Substitutions in a minibinder against an Acetobacteraceae cold-shock protein

The target is a cold-shock protein from an Acetobacteraceae bacterium.

Target sequence: MTHKFQIGQAVHLMPGRQDGNTPAGAYTIQRQLPIEGRNVQYRVKNTRDGHERVVPEGQLSAQAGSGWPGG

Starting minibinder: SKIILNVDARVLKSGRIRVTVYQPPKGSSVDRKLASAIIPRKLLKSELRKLFRKVERKLGIKVSEREFERVYRRVAKLKNGDERLIRIEVEN

Here is the predicted structure of the unmutated complex.
């Protein structure tokens, strides 16, 4: 297992409840956390409220422009 | 020199609080996990202090009483389902 996202990367936390109180939306990757088995997690920072949280990789997607960049 | 500790505290469905202490090492994007405990709320202060003593022994550092109390107060305010990351800077 390896970390999919890099420090500083903009990500979107998908709607859904990891713990019931984690708001969905825009975050930035602050740290990668040690991988435990198949569990890949990150410390992320919410761009609106500035609070940091630990979330699993499966709840994140890259927050880039639309899926057809000028490539 | 300064050591950074990141304390993650999450209140589980049971009402217990999982507290994990990480250190972001120099030259790595991946944090080092130092210690973790699942703490019943009624024993939060005493068990959190034990967790911090474990971290202090592992790193050879002292976390000031002021910083410990700050962490304790912030964790004690968490509601069920909440999570908070608390940064501590310690001079080494």

The structures and binding changes described here are computational predictions, not experimental observations.

If D31Q/K33R is made in the starting design, the binder is predicted to bind the target worse. The binder's Asp31 sits in a loop, where it forms salt bridges with the target's Arg31 and Arg43, packs against target Arg31 and Leu33, and makes a backbone-to-backbone hydrogen bond with target Gln32. The binder's Lys33, on the third strand, pairs with target Glu36. This candidate cannot be placed reliably, so there are no new contacts to inspect. Glutamine gives up the negative charge while arginine keeps the positive one, which makes D31Q the likelier culprit, although the pair cannot settle that. The starting design remains the baseline.

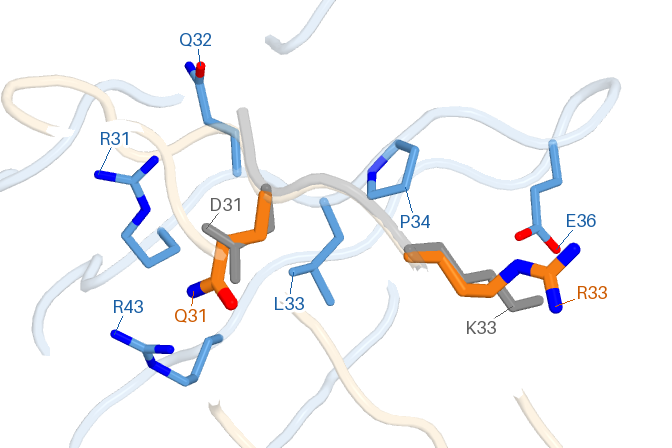
D31Q/K33R is laid onto the earlier pose near target Arg31, Gln32, Leu33, Pro34, Glu36 and Arg43, with old side chains in gray, new ones in orange and target residues in blue. Only one of the repeated predictions is pictured each time, with dashes for its possible hydrogen bonds; a bond that most other predictions lack is treated as absent in the text.

With D31K/L85F on the binder, predicted binding goes down against the baseline. Leu85, on the binder's fourth strand, lies against the target's Arg43, Glu52, Arg53 and Val54. Again the model settles on no dependable arrangement. A lysine at binder position 31 would bring positive charge up to two target arginines, and phenylalanine might crowd position 85. Either could account for the loss, and neither is kept.

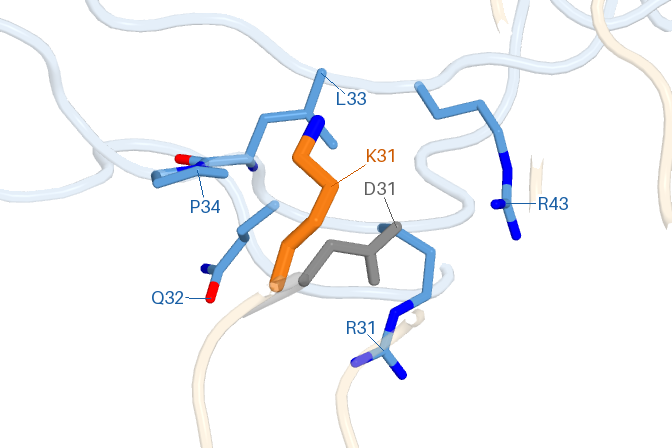
D31K is laid onto the earlier pose beside target Arg31, Gln32, Leu33, Pro34 and Arg43.

The interface after D8E/N80M is predicted to be less stable. Asp8, on the binder's first strand, rests against target Val54, while the binder's loop residue Asn80 only grazes target Asn21. Both replacements are longer, and glutamate retains the charge. The candidate's placement is too uncertain to show which substitution does the harm, and the baseline stands.

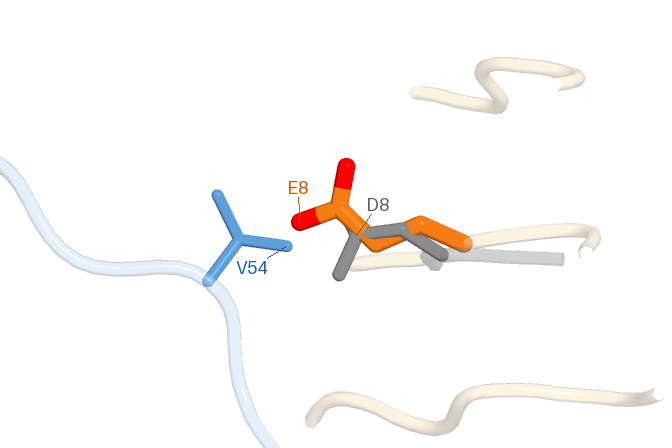
D8E is shown with target Val54.

Engineered into the baseline, L85S greatly tightens predicted binding. Serine gives up the leucine's packing on target Arg53 and Val54, keeps contact with Arg43 and Glu52, and gains a backbone-to-backbone hydrogen bond with Glu52. The binder's Asn6 now packs against target Arg43 and its Asp8 forms a salt bridge there, while its Arg87 no longer sits unfavorably close to that same arginine. Binder Val30 loses contact with target His3. My reading is that a small polar residue suits this charged patch and lets the fourth strand approach the target's backbone. L85S enters the baseline.

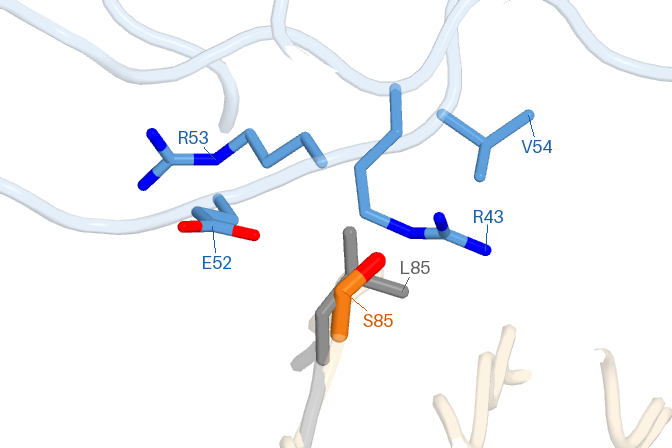
L85S is shown with target Arg43, Glu52, Arg53 and Val54.

With P24R/E47D, the binder is expected to bind more tightly. Pro24, on the binder's second strand, packs on target Arg31, whereas the new arginine merely brushes target Ile7. Position 47, in the binder's first helix, has no consistent target contact as either acid. The binder also shifts on the target. Its Asn6 moves from target Arg43 to Arg31, its Asp8 gains a salt bridge with Arg31 and leaves Val54, its Val30 regains His3, and its Arg10 loses a salt bridge with Asp19. The gain may come from this repositioning, but it cannot be assigned to either substitution. Both are carried forward.

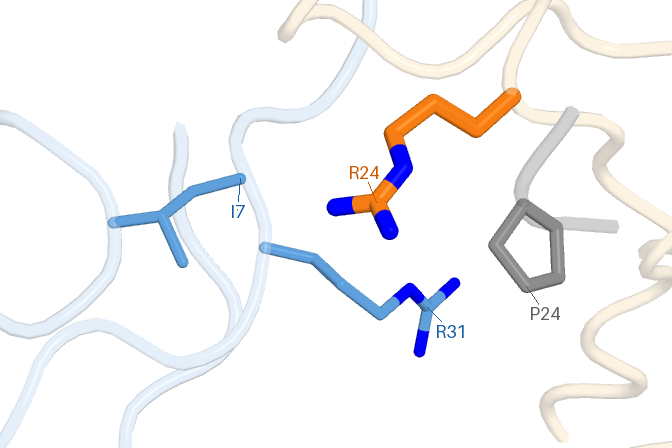
P24R is shown with target Ile7 and Arg31.

If Y22R is made, the binder is predicted to bind much worse. Tyr22, on the binder's second strand, packs against the target's Leu33 and Pro34, and with arginine there the model finds no convincing way to seat the binder. An aromatic ring makes a good cover for such nonpolar side chains. A flexible, charged replacement probably covers them poorly and adds positive charge near the target's arginines. Tyrosine stays.

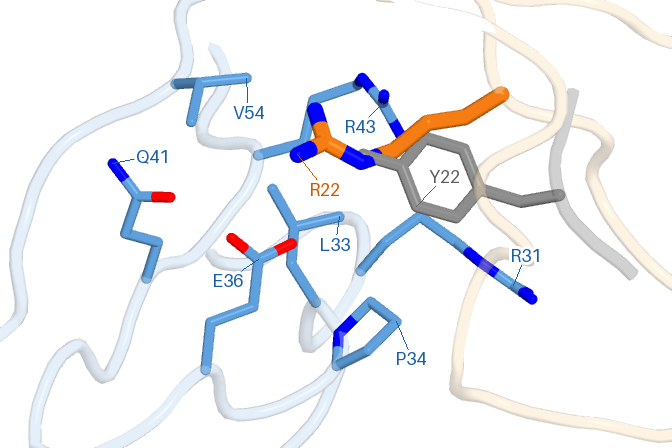
Y22R is shown with target Arg31, Leu33, Pro34, Glu36, Gln41, Arg43 and Val54.

For S29N/E83S, computed binding is up on the baseline. In the binder's loop, Ser29 hydrogen bonds to target Gln32; Asn29 packs on target Ile7 and uses its backbone to bond with Arg31 and with the backbone of Gln32. On the fourth strand, Glu83 has a salt bridge with target Arg43, packs on Arg53 and bonds to the backbone of Val54. Ser83 trades all of that for a hydrogen bond from its own backbone to Arg53.

The binder moves again, restoring its Asn6 to target Arg43, its Asp8 to Val54 and its Arg10 to Asp19. It gives up the contacts of Asn6 and Asp8 with target Arg31, and of Val30 with His3. Backbone bonding and overall fit may outweigh the lost salt bridges, though the two substitutions share the credit. Both join the baseline.

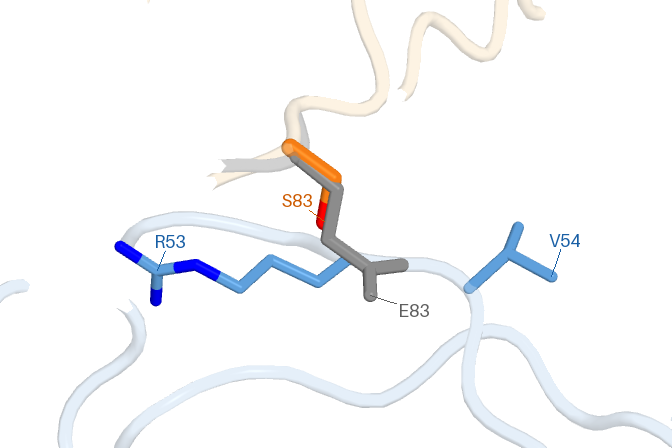
E83S is shown with target Arg53 and Val54, the old binder laid onto the new pose.

After D31N, the modelled interface is far less stable. Asparagine is almost the same size as aspartate but is neutral, so it cannot keep the salt bridges to target Arg31 and Arg43, and no trustworthy complex emerges. This substitution stands alone, which makes it strong evidence that the charge matters. It also fits the earlier losses in candidates carrying glutamine or lysine here. The binder keeps Asp31.

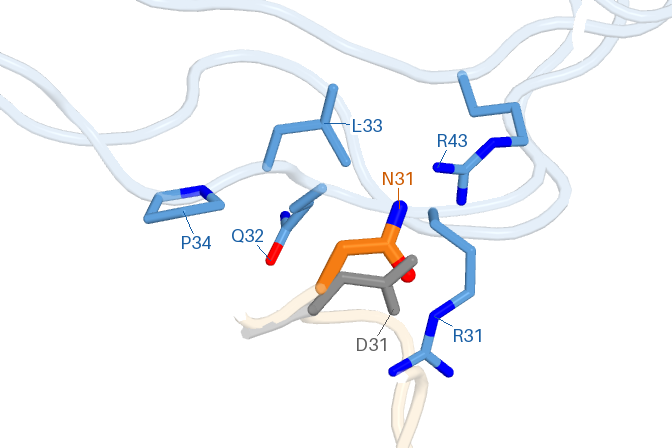
D31N is laid onto the earlier pose beside target Arg31, Gln32, Leu33, Pro34 and Arg43.

Introduced into the baseline, R10K roughly preserves predicted binding. On the binder's first strand, lysine makes the same salt bridge to target Asp19 as arginine does. A hydrogen bond from binder Asp82 to target Thr22 disappears at no evident cost. Either positive side chain seems to serve, and the baseline retains arginine.

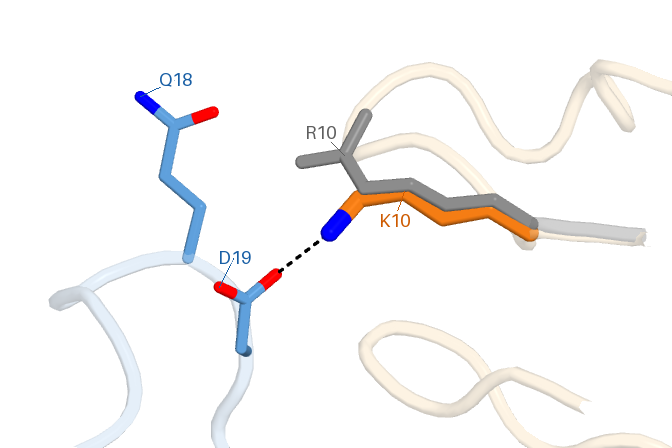
R10K is shown with target Gln18 and Asp19.

With K54E, the binder is expected to bind about as tightly as before. Position 54 lies in the binder's first helix and makes no lasting contact with the target as either residue, which probably explains why even a charge reversal passes unnoticed. The substitution is not adopted.

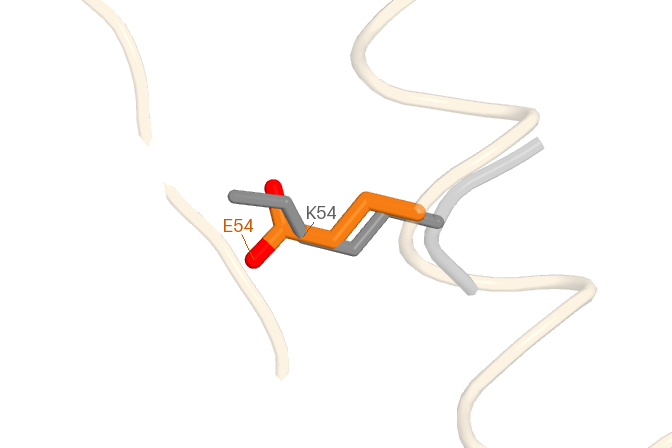
K54E is shown with no target residue close enough to draw.

If N80I is made, the binder should bind about equally well in the model. This binder loop residue hydrogen bonds to target Asn21 through its backbone, and isoleucine does so too. The bond from binder Asp82 to target Thr22 is again lost. The side chain seems to matter little, which hints that D8E caused the earlier loss with D8E/N80M, although methionine is a different residue and the baseline has since changed. Asn80 stays.

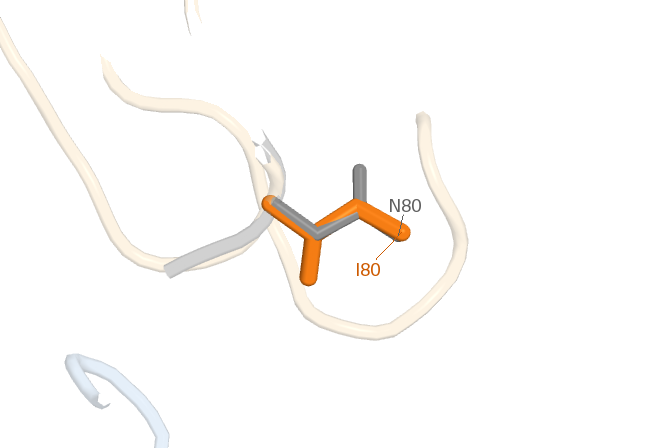
N80I is shown with no target residue near enough to appear.

With R24W/S83E on the binder, predicted binding falls sharply. Tryptophan packs on target Arg31 as the binder's Arg24 now does, without the clash of like charges. Glu83 packs on target Arg53 but lacks the serine's backbone hydrogen bond to it. The neighboring binder loop loses contacts: Lys79 leaves target Asn21, and Gly81 loses its backbone bonds to Asn21 and Thr22. A new hydrogen bond from binder Asp82 to target Asn21 and a salt bridge from binder Arg87 to target Glu52 evidently do not compensate. Disturbance of this loop is a plausible cause, and it would agree with the earlier gain when Glu83 was replaced, but tryptophan may contribute too. Neither substitution is kept.

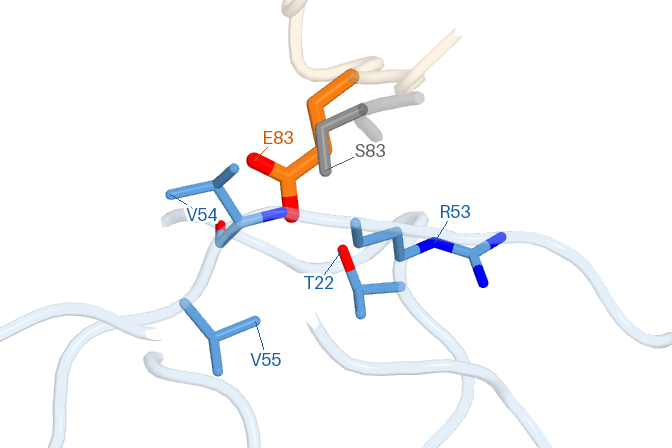
S83E is shown with target Thr22, Arg53, Val54 and Val55.

The interface after P25D is predicted to be about as stable as before. Proline and aspartate at this binder loop position both make only glancing contact with target Arg31. The added acid forms no salt bridge, so simply being near an arginine appears not to be enough. The baseline is unchanged.

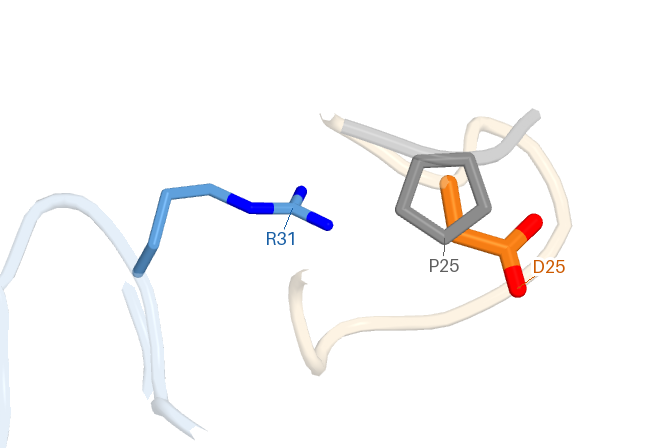
P25D is shown with target Arg31.

Built into the baseline, R24V loosens predicted binding. Valine still packs on target Arg31 and removes the like-charge pairing, so the contacts do not explain the loss. What can be said is that arginine at binder position 24 beats valine directly, and also features in the better design when set against proline or tryptophan, though those comparisons involve second substitutions. Arg24 stays.

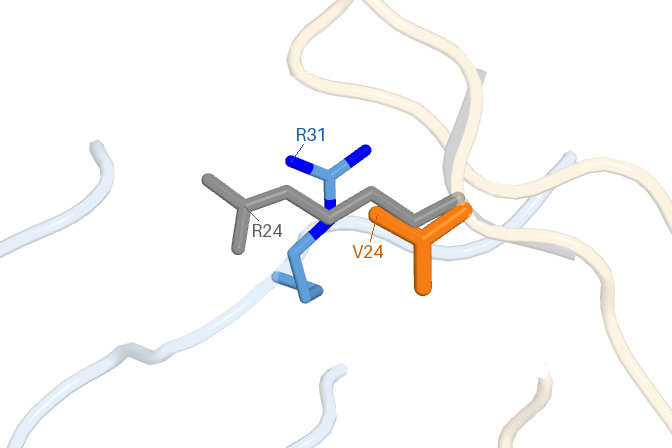
R24V is shown with target Arg31.

With D8S, the binder appears in the model to bind more tightly. Binder Asp8 has a salt bridge with target Arg43 and packs on Val54, whereas serine only skims Val54. Losing contacts does not readily explain a gain. Perhaps a small neutral residue is easier to accommodate here, as target Arg43 already has binder Asp31 for a partner. That would fit the poorer result with the longer glutamate in D8E/N80M. D8S joins the baseline.

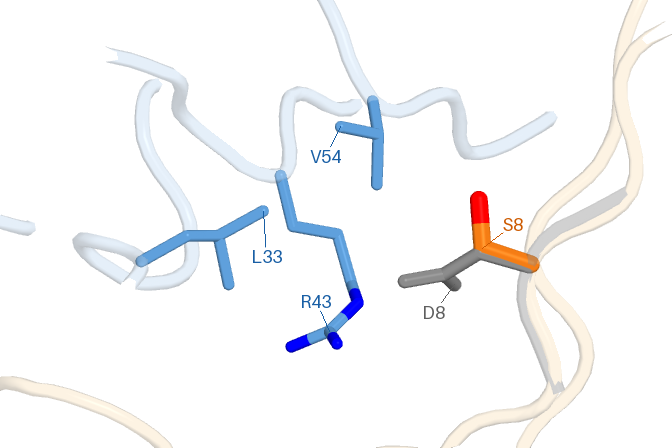
D8S is shown with target Leu33, Arg43 and Val54.

If V30Y/D82Q is made, the binder is predicted to bind much worse. The binder's Val30 nestles against target Gln32, Leu33 and Pro34, and its Asp82, in another loop, packs on target Asn21 and forms a salt bridge with Arg53. The candidate's position on the target is too uncertain to interpret. Tyrosine may be too bulky and glutamine removes the charge, so either or both could be responsible. Neither is adopted.

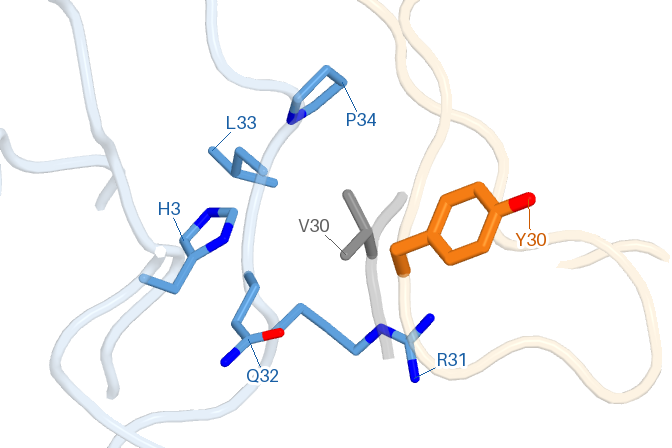
V30Y is laid onto the earlier pose beside target His3, Arg31, Gln32, Leu33 and Pro34.

The best design overall carries D8S/P24R/S29N/E47D/E83S/L85S. It is predicted to bind far better than the starting design, and its interface is modelled with confidence.

Final minibinder: SKIILNVSARVLKSGRIRVTVYQRPKGSNVDRKLASAIIPRKLLKSDLRKLFRKVERKLGIKVSEREFERVYRRVAKLKNGDSRSIRIEVEN

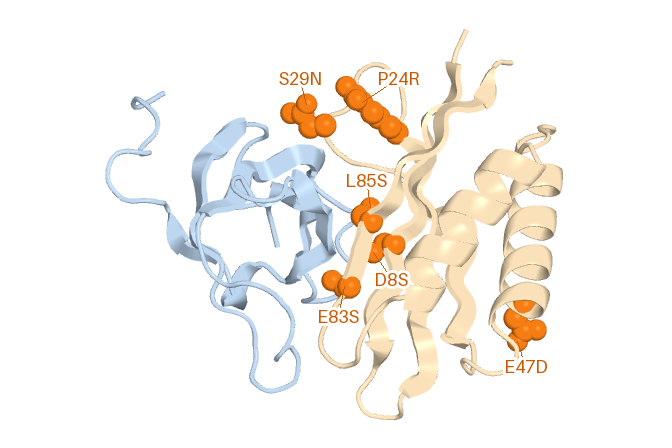
The final complex shows the target in pale blue and the binder in pale orange, with side chains that differ from the start as orange spheres.

Against this target, the predictions favor an aspartate at binder position 31 to engage target Arg31 and Arg43, and an aromatic Tyr22 over target Leu33 and Pro34. Neutralizing the first or putting arginine at the second is very costly in the model. Beside them, the binder's compact Val30 packs on the same target loop, and its Asn29 bonds to the backbone of Gln32. Charged partners complete the rim: arginine or lysine at binder position 10 for target Asp19, Lys33 for target Glu36, and Asp82 for target Arg53. The evidence for Val30, Lys33 and Asp82 rests only on contacts and paired substitutions.

The predictions also favor small polar side chains on the binder's first and fourth strands, with serine clearly preferred at 8 and 85 and probably at 83. These accompany backbone hydrogen bonds from binder Ser85 and Ser83 to target Glu52 and Arg53, and from the preceding binder loop to target Asn21 and Thr22. Arginine is favored at binder position 24 for reasons the contacts leave unclear, while positions 25, 54 and 80 tolerate the single substitutions tried. The things to avoid are losing the charge at 31 or the ring at 22, probably adding bulk at 8, 30, 83 or 85, and assuming that every target arginine rewards another acid.